Substitutions in a nanobody directed at a bacterial Ner DNA-binding domain

The binder covered a surface formed by a strand near the N terminus and by neighboring helices and loops. The target was a bacterial Ner winged helix-turn-helix DNA-binding domain-containing protein, and the binder was a nanobody (VHH). All structures and binding changes were computed rather than measured, and reflect how favorable each variant's interface was predicted to be.

Target sequence: MDKCQVVDIPSDLEKKREWIKYMLKIQGLSLAALGRKHKTSRQVVSTALYKPSPRWEHEIATALGMKPSEIWPERYDEEYEISLRHKEAS

Starting nanobody: QVQLQESGGGLVQAGGSLRLSCAASGRTEGIYTMGWFRQAPGTEREFVAAIQLIVDITYYADSVKGRFTISIDKAKNTVYLQMNSLKPEDTAVYYCAALDRGSGRRIIIYWGQGTQVTVSS

Computed backbone of the complex, before any changes:
Amino acid sequence: MDKCQVVDIPSDLEKKREWIKYMLKIQGLSLAALGRKHKTSRQVVSTALYKPSPRWEHEIATALGMKPSEIWPERYDEEYEISLRHKEAS
Amino acid sequence: QVQLQESGGGLVQAGGSLRLSCAASGRTEGIYTMGWFRQAPGTEREFVAAIQLIVDITYYADSVKGRFTISIDKAKNTVYLQMNSLKPEDTAVYYCAALDRGSGRRIIIYWGQGTQVTVSS
């Protein structure tokens, strides 16, 4: 068994989605489990994997012990940790 | 830069208990999750339990809920797995794992060497 594995967050979108699912799984979680915790469906939580969804980005990132901007830097203003979707919509 | 040392494995009768320990040493400041996995011969490694260190959120595989308890002694950087009501199906090598925040967008996963747990019927 390898004593150390380095896991870079993929930039390819499909690979990043699979990376997120894997990182949840190795912590005993899943998108479904997060849905149950927040009394919503897996499909609602998974929206964040495909398009900007600030609430569910936050919930997934918190479950992974990370900031949303570390997972989806393209979606956030780093200085304020403000979702660019919120910025654009407002 | 992190070493994990498991201990506490052994042979136990069905219905018995064991407590596994995993001590982390080295540059442990970036560790944010620790947990346990197990692997029986001819099977894939499977998740057992994990604890997030800052918020003390715990997670368990369904097969061990109610029987196993994960806890941590932050002062010793040591995680414990209390295994009660053991079954022959729990027989496996148990591995400690730690997730470390590397720099930037990198996660580092550290694994221990494993400790054998054997549950006789």

Residues are numbered sequentially along each chain, not by an antibody scheme. Each round altered the best nanobody so far, termed the parent. The starting design had no reliably predicted pose.

Round 1. The triple mutant Y32F, V55I, L99F was classified as affinity-enhancing in the prediction and became the parent. A defined pose emerged, with F32 (CDR1) against target Q27, L64 and G65, and F99 (CDR3) against target I26 and Q27. I55 (CDR2) only grazed target K37 and T62. All three substitutions added nonpolar character, which plausibly suited this patch, but their contributions could not be separated.

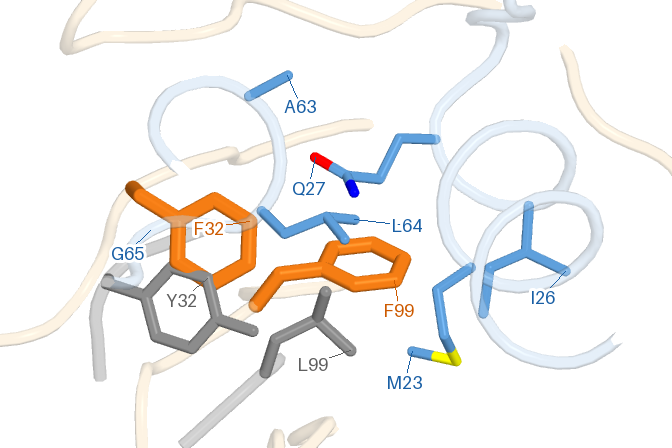
Y32F and L99F near target I26, Q27, L64 and G65, with old side chains gray, new ones orange and target residues blue. Only one of the repeated predictions is pictured each time, with dashes for its possible hydrogen bonds; the text follows the consensus of the predictions, so the two can differ.

Round 2. With F32Q present, the binder's hold was predicted to loosen greatly, and the parent was kept. The ring had rested on target Q27, L64 and G65, whereas the glutamine variant could not be placed reliably. A flexible amide was probably a poor replacement for a flat, nonpolar face.

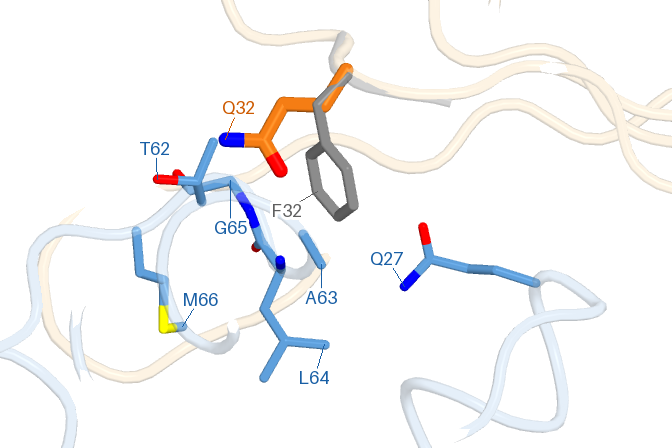
F32Q, laid onto the parent's pose, near target Q27, L64 and G65.

Round 3. In the Y110I variant, the modelled hold was essentially unchanged, and the substitution was not retained. The CDR3 tyrosine had lain against target C4, while isoleucine merely brushed target K3. The ring's contact therefore appeared to contribute little.

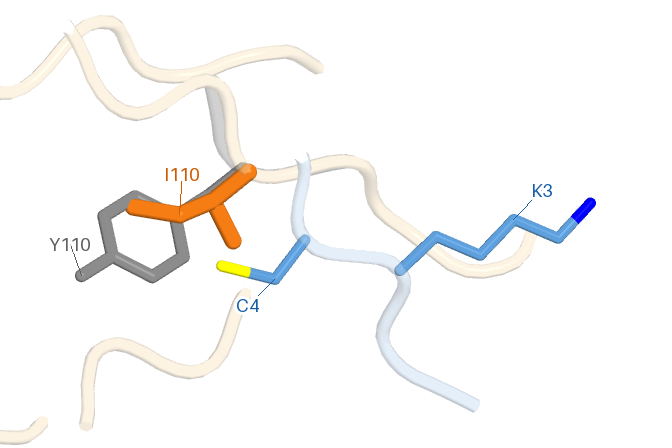
Y110I beside target K3 and C4.

Round 4. Together, F99N and R106L severely hurt predicted binding and were discarded. In the parent's CDR3, F99 had covered target I26 and Q27, and R106 had lain along target V6 and D8, forming a salt bridge with the latter. The variant had no dependable pose. Loss of the ring, the charge or both could have been responsible.

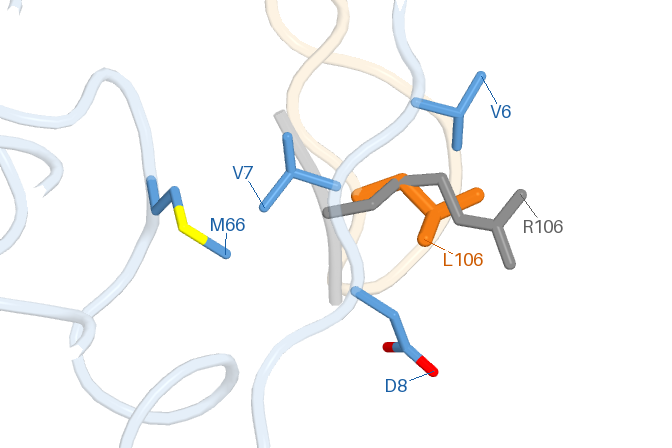
R106L beside target V6 and D8.

Round 5. In terms of predicted binding, R106Y was a step backward from the parent and was dropped. Tyrosine still contacted target V6 and D8 but could not form the salt bridge, and the binder's adjacent I107 lost contact with target L64. Either loss may have contributed to the decline.

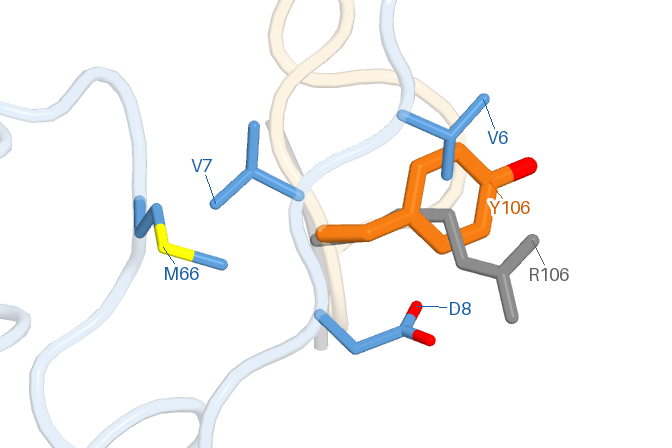
R106Y beside target V6 and D8.

Round 6. The double mutant R101L, I109N was classified as strongly affinity-reducing in the prediction and was rejected. In CDR3, R101 had touched target G65 and formed a salt bridge with target E70, while I109 had both packed against target Q5 and paired with its backbone. No reliable pose remained. A charge and a nonpolar side chain were removed together, so neither could be singled out.

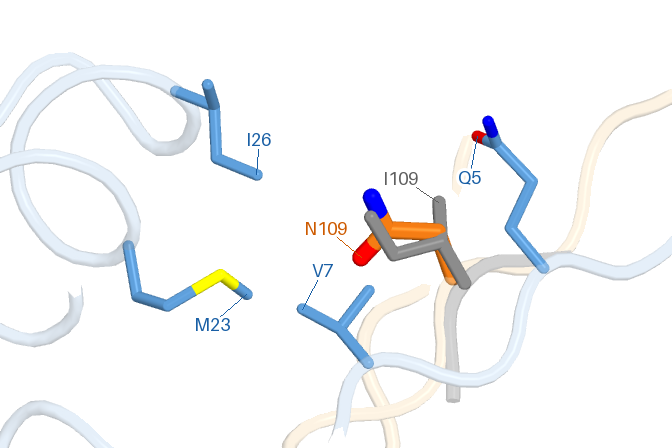
I109N, laid onto the parent's pose, near target Q5, V7, M23 and I26.

Round 7. With Q52N and I57T present in CDR2, the hold was predicted to tighten, and both were carried forward. Q52 had hydrogen-bonded to the backbone of target T62 and A63, and the shorter N52 kept only the bond to A63. At binder position 57, nonpolar contact with target K37 gave way to a hydrogen bond. A hydroxyl may have suited the lysine better, although neither substitution was tested alone.

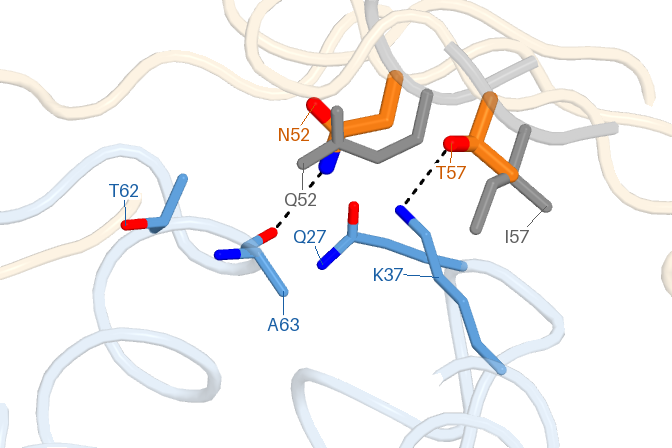
Q52N and I57T near target K37, T62 and A63.

Round 8. In the F32L variant, the computed hold was much weaker, and the parent stood. Phenylalanine had covered target L64 and G65, but with leucine the pose became uncertain. Hydrophobicity alone thus seemed insufficient, perhaps because a branched side chain cannot lie as flat as a ring against the backbone exposed at a glycine.

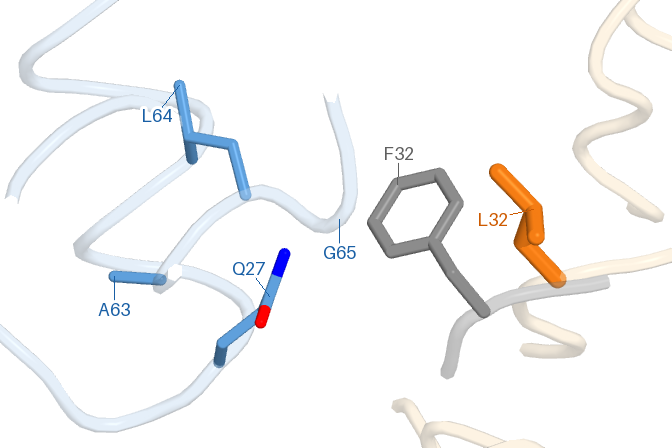
F32L near target L64 and G65.

Round 9. The I109A change markedly hurt predicted binding and was not kept. Alanine preserved the backbone hydrogen bond with target Q5 but lost isoleucine's contact with target I26. The binder's F99 also left target Q27, and its R105 lost a bond to the backbone of target I71, although its N52 gained one to Q27. The larger side chain probably helped to seat CDR3 in a way that backbone pairing alone could not.

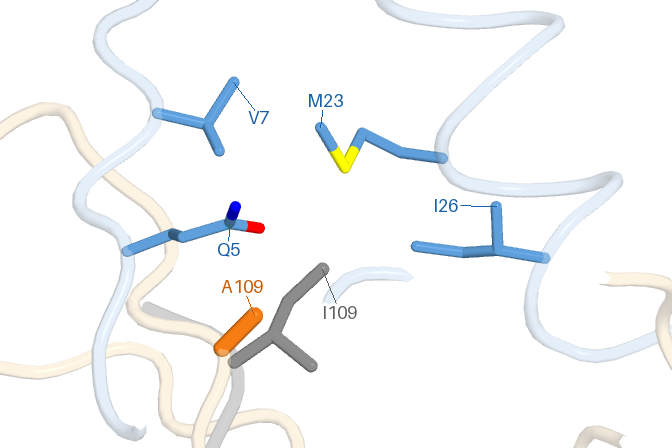
I109A near target Q5 and I26.

Round 10. For predicted binding, I54N was an improvement over the parent and replaced it. The CDR2 isoleucine had scarcely reached target T62, whereas asparagine rested against that residue and hydrogen-bonded to its backbone. The binder's N52 also gained a bond to target Q27, and its I55 a contact with target A63. The amide likely satisfied a backbone group near the end of a helix, which isoleucine could not do.

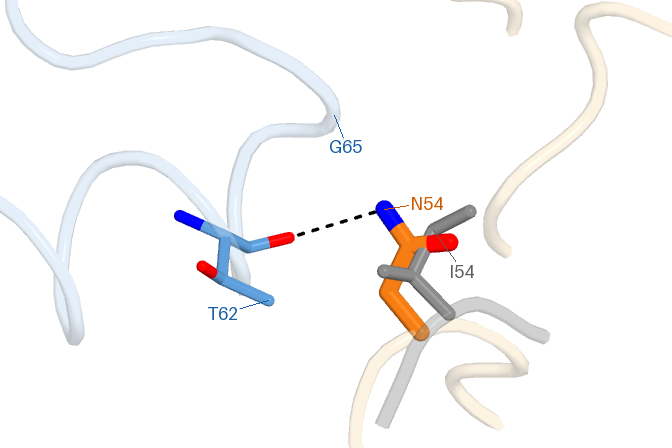
I54N near target T62 and G65.

Round 11. The mutant I55T was classified as strongly affinity-reducing in the prediction and was discarded. In the parent, I55 lay against target K37, T62 and A63, while the threonine variant lacked a trustworthy pose. Unlike its neighbor at position 54, this binder residue appeared to need nonpolar bulk.

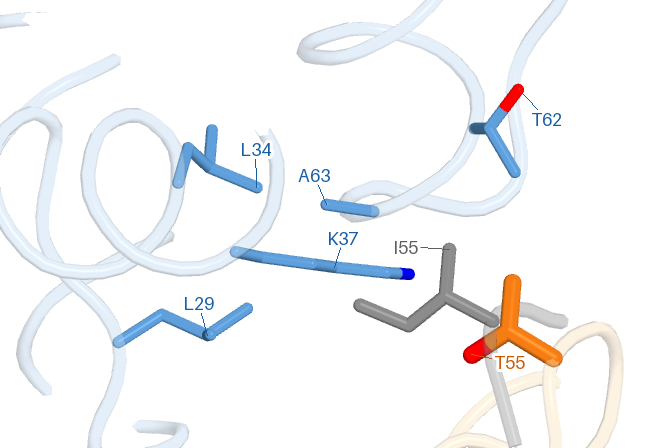
I55T near target K37, T62 and A63.

Round 12. With F32N present, the hold was predicted to loosen sharply, and the parent was retained. Phenylalanine had spanned target A63, L64 and G65, but asparagine reached only G65. The binder's N54, I55 and I107 lost packing against target T62, K37 and L64, respectively, though its I109 gained target V7. These scattered losses suggested that the ring also steadied the other loops on the target.

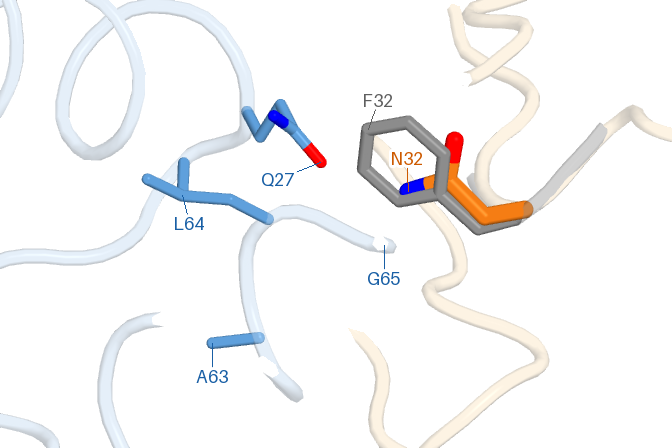
F32N near target A63, L64 and G65.

Round 13. In the variant combining F32L and A50T, the modelled hold was far weaker, and neither substitution was kept. Leucine retained target L64 and G65 but lost A63. In CDR2, A50 had only skimmed target Q27, whereas threonine packed against it and bonded to its backbone. The binder's I107 lost target L64, and its W111 gained target K3. Given round 8, the leucine could have accounted for the decline, leaving the effect of A50T unresolved.

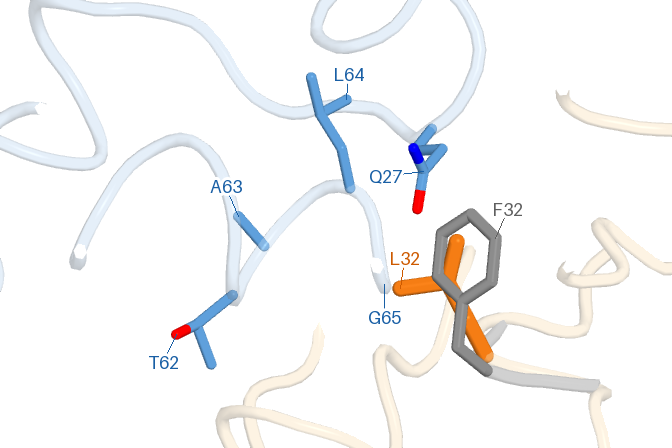
F32L near target A63, L64 and G65.

Round 14. The combination of N52H, Y59E and R106F was roughly neutral for predicted binding and was not adopted. H52 lost asparagine's bond to target A63 but bonded to the backbone of target Q27 and lay against Q27 and L29. The binder's E59 (CDR2) touched target G28 and L29, as tyrosine had, and its I55 gained target L29 and exchanged packing on target K37 for a backbone hydrogen bond. F106 kept target V6 and D8 without the salt bridge. That bridge was thus dispensable in this combination, possibly because gains elsewhere offset its loss.

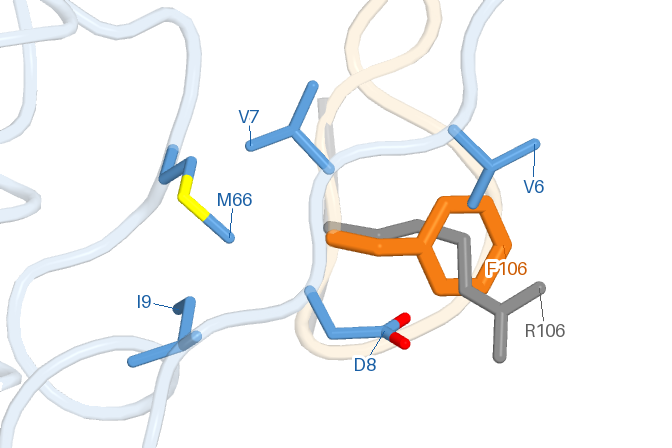
R106F beside target V6 and D8.

Round 15. In terms of predicted binding, Y59S was an advance on the parent and was carried forward. Tyrosine had covered target G28 and L29, whereas serine touched only G28 and hydrogen-bonded to its backbone. The binder's I55 again gained target L29 and traded packing on target K37 for a backbone hydrogen bond. Because this shift accompanied both replacements of the tyrosine, removing the ring may have let CDR2 settle differently, with serine adding a bond of its own.

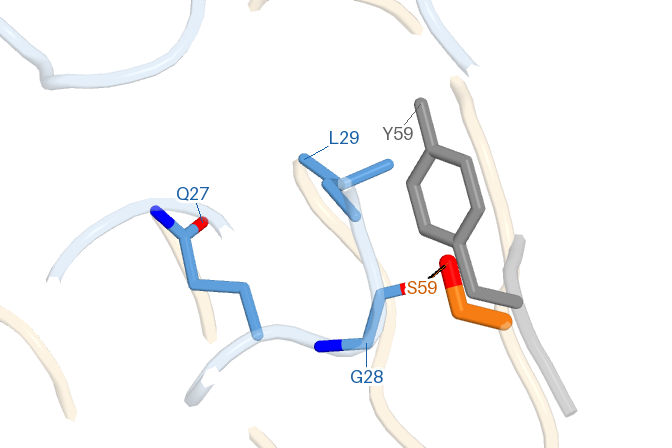
Y59S near target G28 and L29.

Round 16. The triple mutant N52I, I55F, F99Y was classified as strongly affinity-reducing in the prediction and was rejected. I52 contacted target Q27 and L29 but lost the hydrogen bonds to Q27 and A63. F55 reached target L34 while giving up L29 and the bond to K37. Y99 bonded to the backbone of target I26 but no longer touched M23. The binder's S59 also switched its bond from target G28 to Q27, and its I107 moved from target L64 to M66. The new contacts apparently did not compensate, but no single substitution could be blamed.

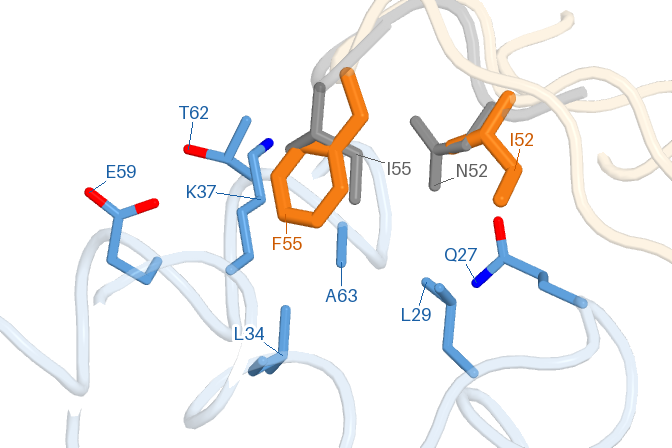
I55F and N52I near target Q27, L29, L34, T62 and A63.

Round 17. With F32L present in this later parent, the hold was predicted to loosen, though less severely than in round 8, and phenylalanine was kept. Leucine touched the same target residues, A63, L64 and G65, while the binder's I107 and I108 gained target M66 and V6, respectively. The contacts did not explain the decline.

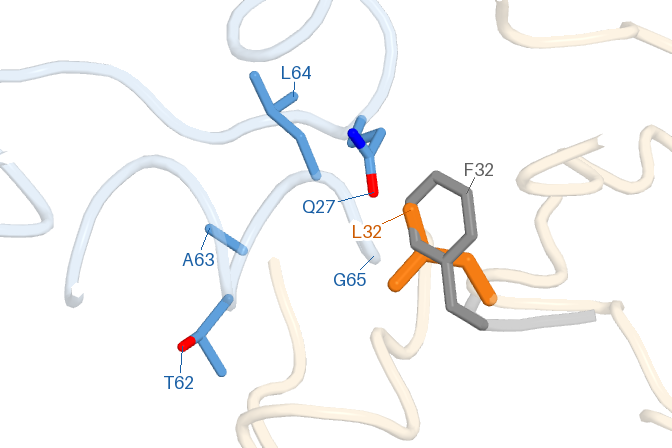
F32L near target A63, L64 and G65.

Round 18. In the R101H variant, the computed hold was about the same, and the parent remained. Arginine had packed on target G65, bonded to its backbone and formed a salt bridge with target E70. Histidine lay against target G65 and M66 and hydrogen-bonded to E70, while the binder's R105 gained a bond to the backbone of target I71. A polar partner for the glutamate seemed sufficient without a full charge.

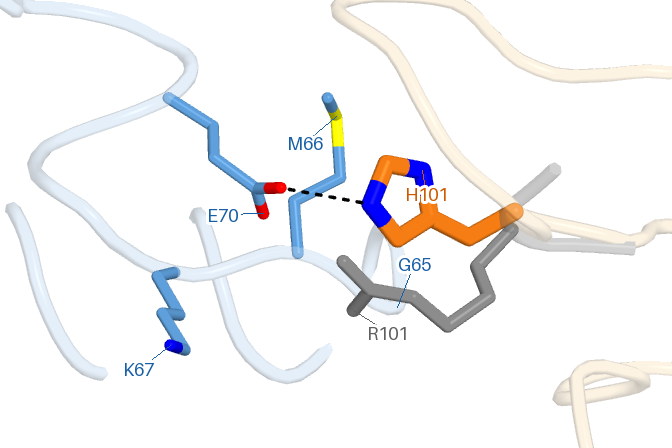
R101H near target G65, M66 and E70.

The best design overall was that of round 15, carrying Y32F, Q52N, I54N, V55I, I57T, Y59S and L99F. It was predicted to bind far better than the starting nanobody, with a confidently modelled interface.

Final nanobody: QVQLQESGGGLVQAGGSLRLSCAASGRTEGIFTMGWFRQAPGTEREFVAAINLNIDTTSYADSVKGRFTISIDKAKNTVYLQMNSLKPEDTAVYYCAAFDRGSGRRIIIYWGQGTQVTVSS

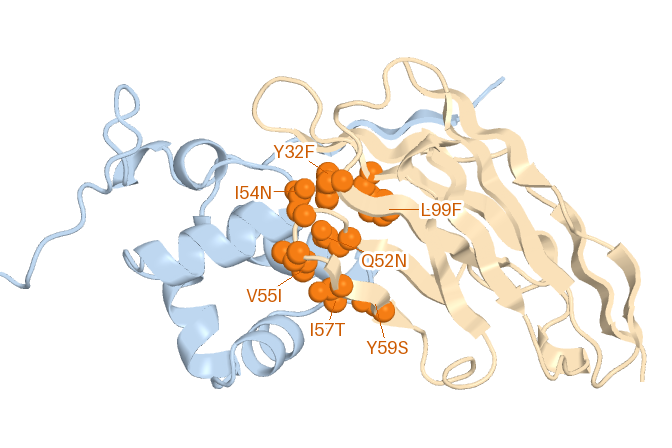
The final complex, with the target pale blue, the binder pale orange and side chains that differ from the start as orange spheres.

The predictions favored a nonpolar center, with binder F32 on target A63, L64 and G65, F99 on target M23, I26 and Q27, and I55 on target L29, T62 and A63. Binder I107, never varied, lay against target W19, M23 and L64. Around this center, they favored short polar side chains able to reach the target's backbone: N54 at T62, S59 at G28 and, on less direct evidence, N52 at A63. The binder's R105, I107, I109 and W111 paired through their backbones with target I9, V7, Q5 and K3, respectively. Target E70 accepted arginine or histidine at binder position 101, and target D8 was better served by arginine than tyrosine at position 106. The changes to avoid, according to the predictions, were replacing the ring at binder position 32 with leucine or an amide, placing threonine at 55, and trimming 109 to alanine.